Researcher: The binder covers a mostly helical surface of a DUF6817 domain-containing protein from Tsukamurella.

The target sequence is MEAGTEWLDSHGAGRVAHPGGTLRDHLLRVADRLAAWRLPQTVQAAGLTHAAYGTAGFDDGLIPFTARDELRAVIGEDAENVVYQYGACDRSTSYPQFPGRAPFVLKDRFTGRELTLTDAETRAFVALTFANEIDVMQHNSALAQQHGNTLHALALTSQHWLPPAAHPDLPLLLAG

The starting design, a 63-residue minibinder, is MSERKRKLLRAPIRALRRVAKERGISGDNPKAYKEMREFFQSRGFNFSEKEFQEELKEVEKEE

Co-folded model of the target and the binder:
């Protein structure tokens, strides 16, 4: 966690605006939520750095997607794999897979190829997705009004991918 | 629309209808369907109203 936080600071995450403060603030809250859900350190580190390659339709990230060795050196290969999968996902087909029981097949927007996730990678991807969406909905009431009901329904029908500790937080997707 | 896309569209329709059933309300909720379409379109998962209605009918047959 300390090495990941230092890495974020060296890449200017504290100077990027984001709902609820800065990108750094957002990333720390996401990592803290994953820790509260008792997910492994690798998933927590992935949450902390999940913006490294950007998010489809949102931002360009902190480093190019071709610089994967840089992040691997900081958070380890397993954690970086989760970050890559999250950033590479074009998101057009990920959310509809969430209610199902099969591990996910994601479209990699960087290479145009498919990423076939393992069961463990699917669980990490779903947890990271909802930890991120909860933070966004909590700090952007317009988005919570527009999308909170849909995200909440998806989360309820996808609980089988999530640790039990996540379940009490799912209503936080809803507008207050 | 491909068979894979049809399956991907039906899953969230089932999700909304399951949640409605658990809450004891109608599964035919036009506002919830509009919100779902807006969400998926905002993520790049695009489909027409006709395509949506076709898959809704398939989900209704399962019930």
């Amino acid at each position: 966690m300390e090495a990941g936080t230092e890495w974020l600071d060296s890449h200017g995450a504290g100077r990027v605006a984001h709902p609820g403060g800065t990108l750094r603030d957002h990333l720390l809250r996401v990592a803290d939520r994953l820790a509260a859900w008792r997910l492994p350190q690798t998933v927590q580190a992935a949450g902390l750095t999940h913006a490294a390659y950007g998010t489809a339709g949102f931002d360009d990230g902190l480093i190019p997607f071709t610089a994967r060795d840089e992040l691997r050196a900081v958070i380890g290969e397993d954690a970086e794999n989760v970050v890559y999968q999250y950033g590479a996902c074009d998101r057009s087909t990920s959310y509809p897979q969430f209610p199902g029981r099969a591990p996910f097949v994601l479209k990699d927007r960087f290479t145009g190829r498919e990423l076939t996730l393992t069961d463990a990678e699917t669980r990490a991807f779903v947890a990271l997705t909802f930890a991120n969406e909860i933070d966004v909905m909590q700090h952007n009431s317009a988005l919570a009004q527009q999308h909170g009901n849909t995200l909440h329904a998806l989360a309820l029908t996808s609980q089988h991918w999530l640790p039990p500790a996540a379940h009490p937080d799912l209503p936080l997707l809803l507008a207050g | 629309m491909s068979e894979r896309k049809r399956k991907l569209l039906r899953a969230p329709i089932r999700a909304l209808r399951r949640v409605a059933k658990e809450r004891g309300i109608s599964g035919d909720n036009p506002k919830a369907y509009k919100e779902m379409r807006e969400f998926f379109q905002s993520r790049g998962f695009n489909f027409s109203e006709k395509e949506f209605q076709e898959e809704l009918k398939e989900v209704e047959k399962e019930e």

Modeller: Its first two helices and an adjoining loop lie across the target's surface from Arg91 to Pro99 and from His147 to Thr157. Every structure and outcome here is computed, not measured.

Researcher: Binder Ala15, in the first helix, rests against target Thr157. Does A15K gain or lose affinity?

Modeller: It is predicted to lose a great deal. No reliable bound arrangement emerges, perhaps because a long, charged lysine cannot fit where a methyl group sits.

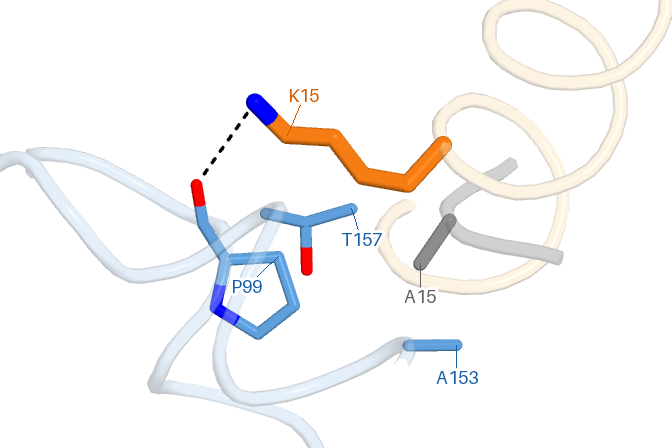
A15K near target Pro99, Ala153 and Thr157, with the old side chain gray, the new one orange and target residues blue. Each close-up shows one of several predicted models, with close polar atoms joined by dashes; only those that persist from model to model count as bonds in the text.

Researcher: Binder Leu8 touches target Thr93, Pro96 and Gln97. Binder Arg43 meets Arg91, Ser92 and Tyr95 and forms a salt bridge with Glu133. Would L8W with R43K compromise the hold?

Modeller: Unlikely; the predicted hold stays about the same. Trp8 gives up Pro96, while Lys43 keeps Tyr95 and the backbone hydrogen bond to Ser92. The salt bridge may be dispensable, though the swaps could offset each other.

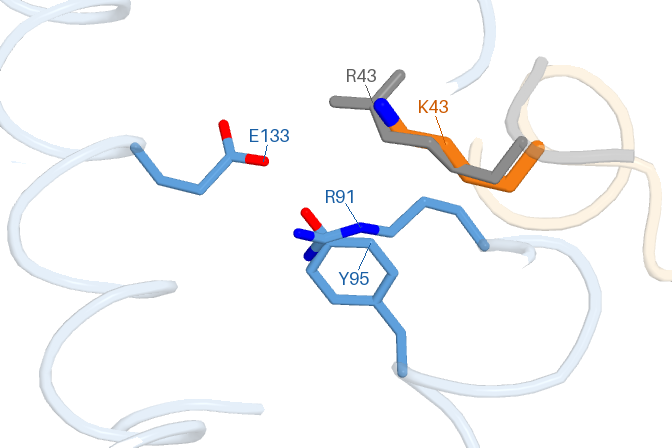
R43K beside target Arg91, Tyr95 and Glu133.

Researcher: Take R43I alone, replacing that second-helix arginine between target Arg91 and Glu133. Better, worse or a tie?

Modeller: A predicted tie, so the baseline remains the starting design. Isoleucine lies against Arg91 and Tyr95. Removing the repulsion from Arg91 may balance the lost salt bridge.

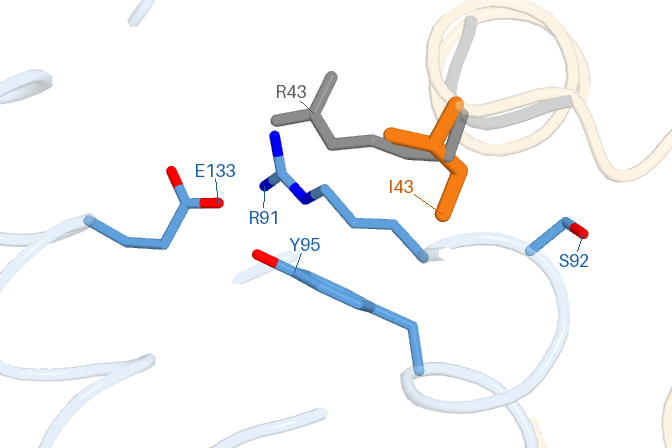
R43I among target Arg91, Ser92, Tyr95 and Glu133.

Researcher: Binder Arg18 touches target Thr157, and the binder's loop residue Phe45 covers Ser92 and Pro96. Does R18F with F45E raise, lower or preserve binding?

Modeller: It sharply lowers predicted binding, leaving no dependable placement. A carboxylate seems a poor partner for Pro96, but either swap could be responsible.

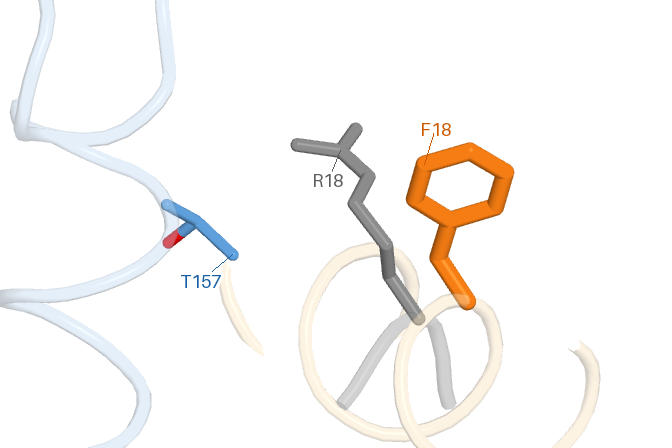
R18F near target Thr157, with the variant laid onto the earlier design's pose.

Researcher: Binder Phe39, in the second helix, nestles among target Tyr95, His147, Thr150 and Leu151. Is affinity gained or lost with F39D?

Modeller: Much is lost in the prediction, and the binder's position becomes uncertain. Aspartate probably leaves this largely nonpolar pocket underfilled while burying a charge.

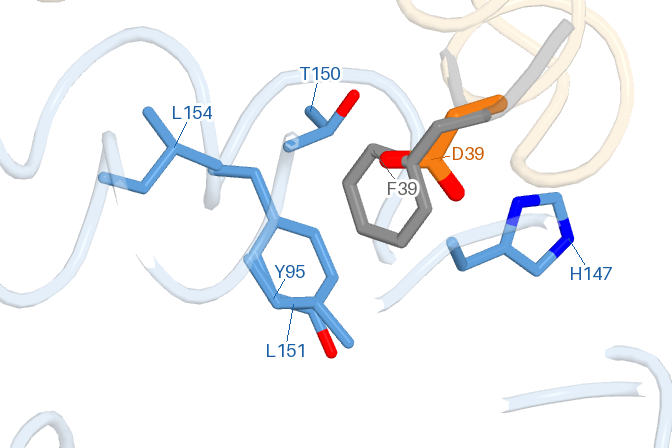
F39D by target Tyr95, His147, Thr150, Leu151 and Leu154, with the variant laid onto the earlier pose.

Researcher: Would F45H, changing the binder ring over target Ser92 and Pro96, weaken the hold?

Modeller: Yes, the modelled hold is far weaker. Histidine keeps both neighbours and hydrogen-bonds to the Ser92 backbone, but the binder's bonds to Asn149 and Thr150 disappear. This spot seems to prefer a nonpolar ring.

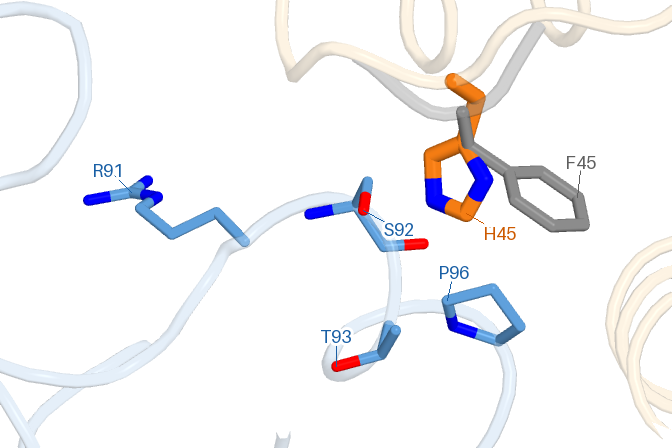
F45H beside target Arg91, Ser92, Thr93 and Pro96.

Researcher: F39L changes the binder residue in the Tyr95 pocket, and F47V changes a loop residue with no steady target contact. How does the pair rank?

Modeller: Far worse, by prediction. Leu39 keeps the same neighbours and Val47 stays clear of the target, yet the first helix loses contacts with Ala153 and Thr157. Leucine may fill the pocket poorly, or Phe47 may support the binder's fold.

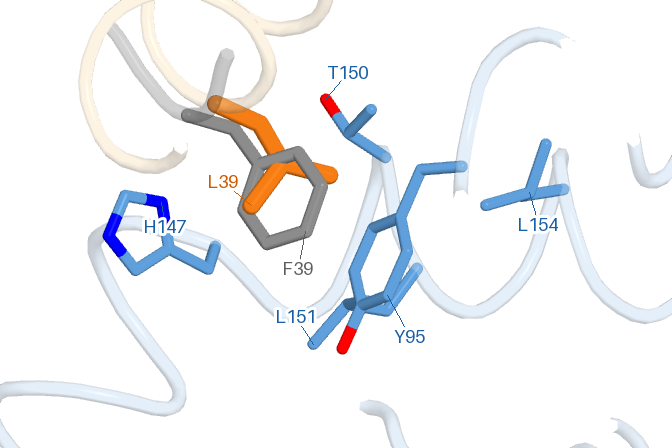
F39L among target Tyr95, His147, Thr150, Leu151 and Leu154.

Researcher: Binder Met36, in the second helix, touches target Thr150 and makes a backbone hydrogen bond with it. What does M36L do to binding?

Modeller: It raises predicted binding, and this design becomes the baseline. Leucine still touches Thr150, although that hydrogen bond goes, as does the one from binder Arg23 to target His152. The contacts don't explain the gain; a less flexible, helix-friendly side chain may help.

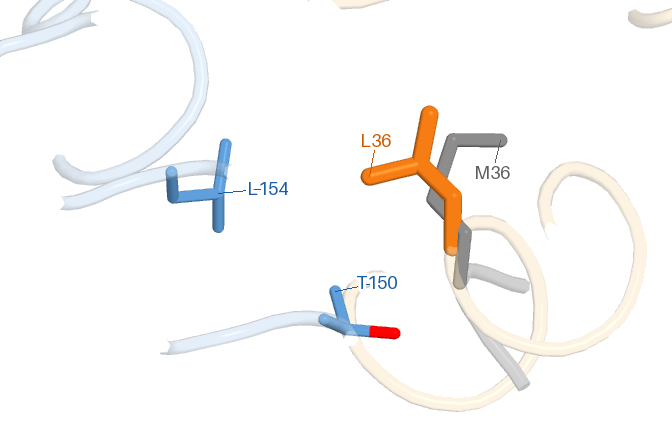
M36L near target Thr150 and Leu154.

Researcher: Gly44, in the binder's loop, only grazes target Ser92. Does G44L gain or lose affinity?

Modeller: It loses heavily in the computation, with no credible complex. The turn may need a backbone shape that glycine adopts easily, or leucine may crowd the target.

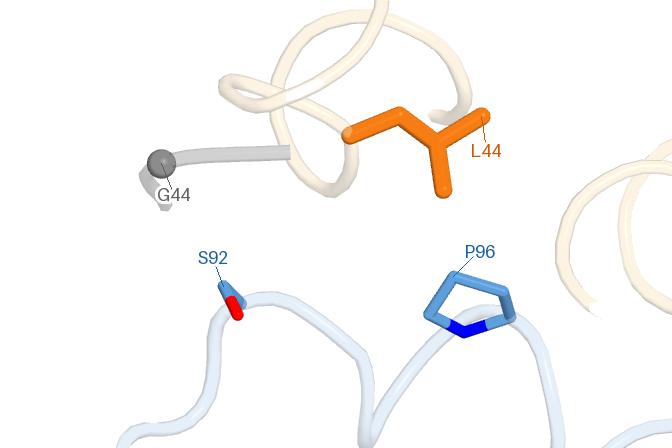
G44L near target Ser92 and Pro96, with the variant laid onto the earlier pose.

Researcher: Binder Arg4 forms a salt bridge with target Glu114, and Phe39 now also reaches Leu154 from its pocket. Would R4K with F39H compromise the hold?

Modeller: Yes, severely, according to a prediction that cannot place the binder with confidence. Lysine preserves the charge, so I suspect the smaller, polar histidine, though neither swap is isolated.

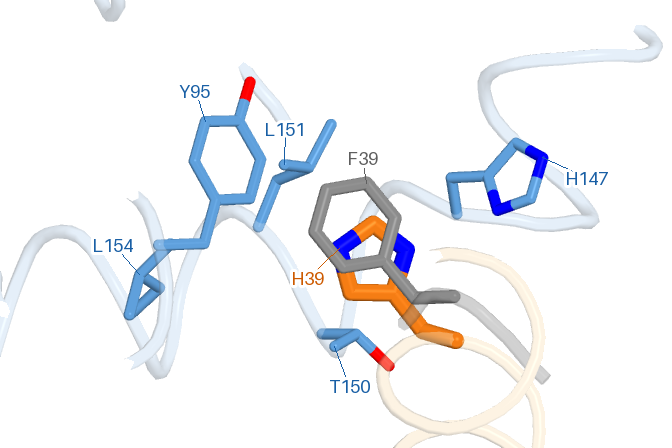
F39H among target Tyr95, His147, Thr150, Leu151 and Leu154.

Researcher: Binder Pro12, in the first helix, touches target Pro96, while Arg43 meets Tyr95 and Glu133. Is P12L with R43I better, worse or tied?

Modeller: Better in the prediction, so both swaps join M36L in the baseline. Leu12 just brushes Pro99 and Leu154, and Ile43 sits against Arg91 and Tyr95. Binder Leu16 gains Thr157, and Arg23 gains Leu156 and a hydrogen bond to Gln159, while Arg4 loses its salt bridge. Since R43I alone tied earlier, removing proline may be what lets the helix settle, but P12L has no separate test.

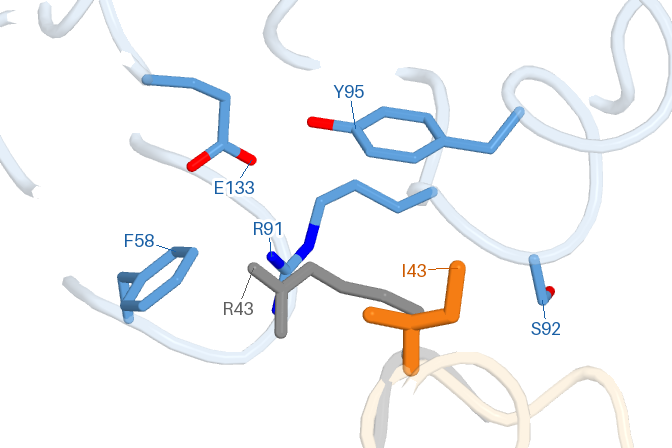
R43I among target Phe58, Arg91, Ser92, Tyr95 and Glu133.

Researcher: Binder Ala15 now touches target Pro99 and Thr157, and Ile43 touches Arg91 and Tyr95. Does A15Y with I43V raise, lower or preserve binding?

Modeller: Predicted binding drops steeply, with no trustworthy arrangement. Tyrosine may be too bulky and valine may cover less surface; this design cannot separate the two.

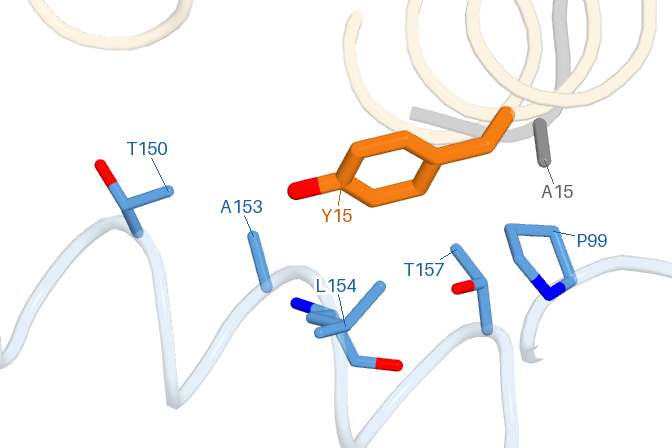
A15Y near target Pro99, Thr150, Ala153, Leu154 and Thr157.

Researcher: F39N replaces the binder ring among target Tyr95, His147, Thr150 and Leu151. Does affinity rise or fall?

Modeller: It is predicted to fall a long way. The binder shifts, and asparagine only skims Gln146 and Thr150. Even without a charge, a small polar group seems unable to anchor this pocket.

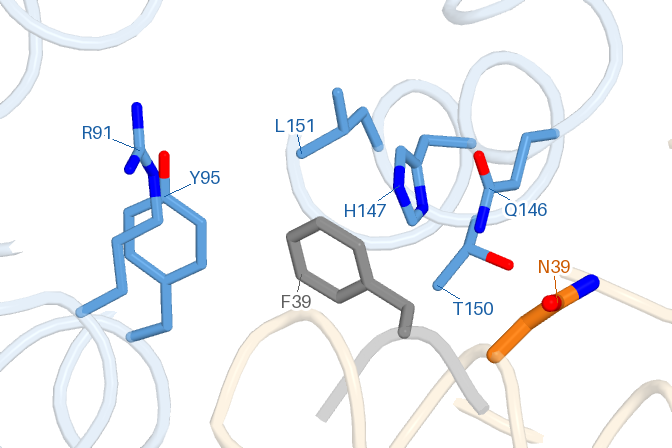
F39N near target Arg91, Tyr95, Gln146, His147, Thr150 and Leu151.

Researcher: Binder Glu35 lightly touches target Asn149 and Thr150, a helical turn from Phe39 in its pocket. Would E35L with F39T loosen the hold?

Modeller: Yes, the predicted hold is much looser. Leu35 makes a backbone hydrogen bond with Thr150, and Thr39 hydrogen-bonds to His147 but misses Tyr95. The new bonds probably cannot replace the ring, though E35L may share the blame.

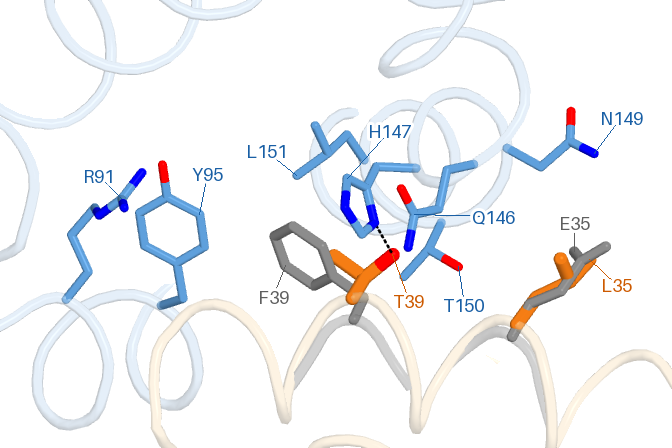
F39T and E35L near target Arg91, Tyr95, Gln146, His147, Asn149, Thr150 and Leu151.

Researcher: How would you tag A15Y alone, replacing the binder methyl against target Pro99 and Thr157?

Modeller: Far worse, as computed. The binder shifts, Tyr15 lands on Ala153 and Leu156, and binder Leu16 and Val19 lose Thr157. As with lysine, bulk seems to prevent the helix's close approach.

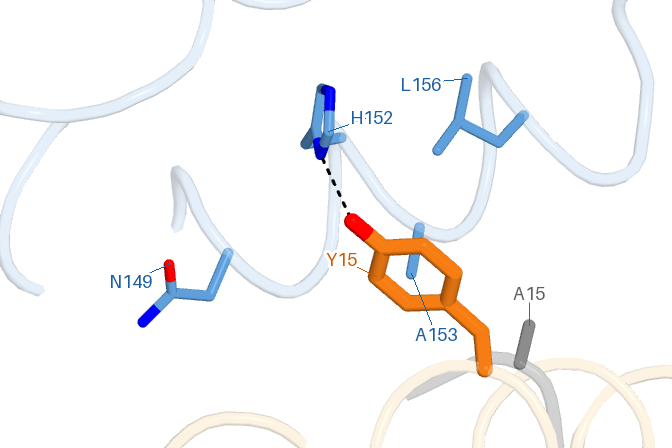
A15Y near target Asn149, His152, Ala153 and Leu156, with the old binder laid onto the new pose.

Researcher: Binder Val19 touches target Leu156 and Thr157, while Arg23 touches Leu156 and hydrogen-bonds to Gln159. What does V19F with R23E do to binding?

Modeller: It greatly lowers predicted binding. Phe19 keeps valine's neighbours, but Glu23 has no lasting target contact. Lost reach, added bulk or both could explain it.

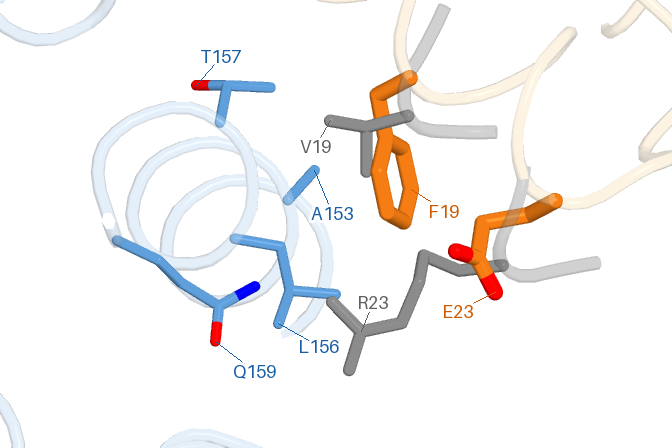
V19F and R23E near target Ala153, Leu156, Thr157 and Gln159.

Researcher: Binder Phe40, in the second helix, lies against target Tyr95 and Pro96. Does F40W gain or lose affinity?

Modeller: It loses a lot of predicted affinity. Tryptophan keeps both and adds Leu154, while binder Arg23 loses its bond to Gln159. The contacts explain little, though the larger ring may strain the fit.

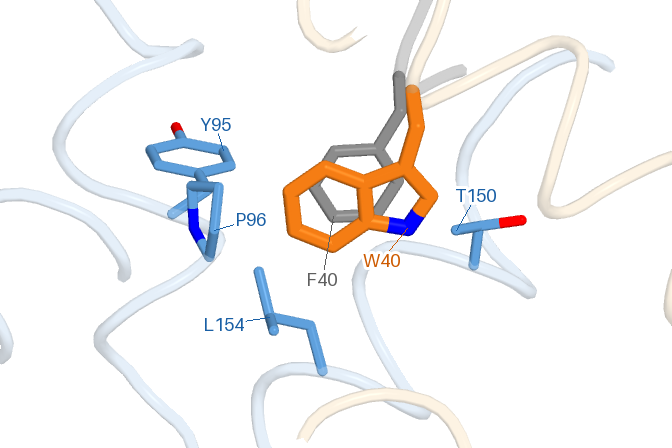
F40W among target Tyr95, Pro96, Thr150 and Leu154.

Researcher: Which design is best overall?

Modeller: The one carrying P12L, M36L and R43I, predicted to bind far better than the start, with a confidently modelled interface.

Its sequence is MSERKRKLLRALIRALRRVAKERGISGDNPKAYKELREFFQSIGFNFSEKEFQEELKEVEKEE

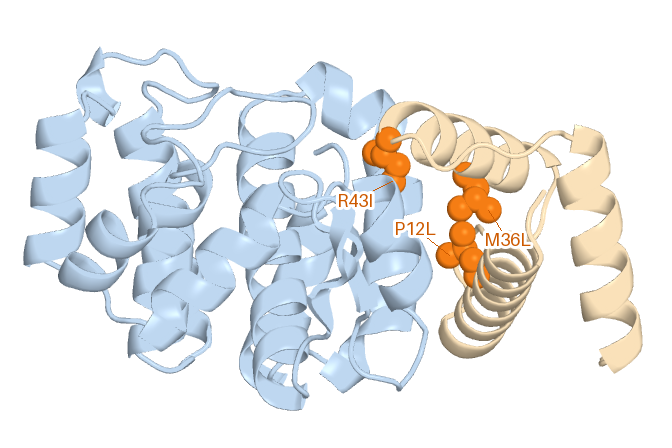
The final complex, with the target pale blue, the binder pale orange and side chains that differ from the start as orange spheres.

Researcher: What does this target want from a binder?

Modeller: The predictions favor a closely fitted, largely nonpolar face. They keep binder Phe39 in the pocket of target Tyr95, His147, Thr150 and Leu151, with Phe40 and Phe45 around Pro96. Along the first helix, they favor a small Ala15, with Leu16 and Val19 against target Thr157 and Arg23 reaching Gln159. Leucine suits binder position 36, as does Leu12 paired with Ile43, while the salt bridges from Arg4 and Arg43 appear dispensable.

They argue against bulk at binder position 15, tryptophan at 40, leucine in place of Gly44, and polar replacements for Phe39 or Phe45, even those that add a hydrogen bond.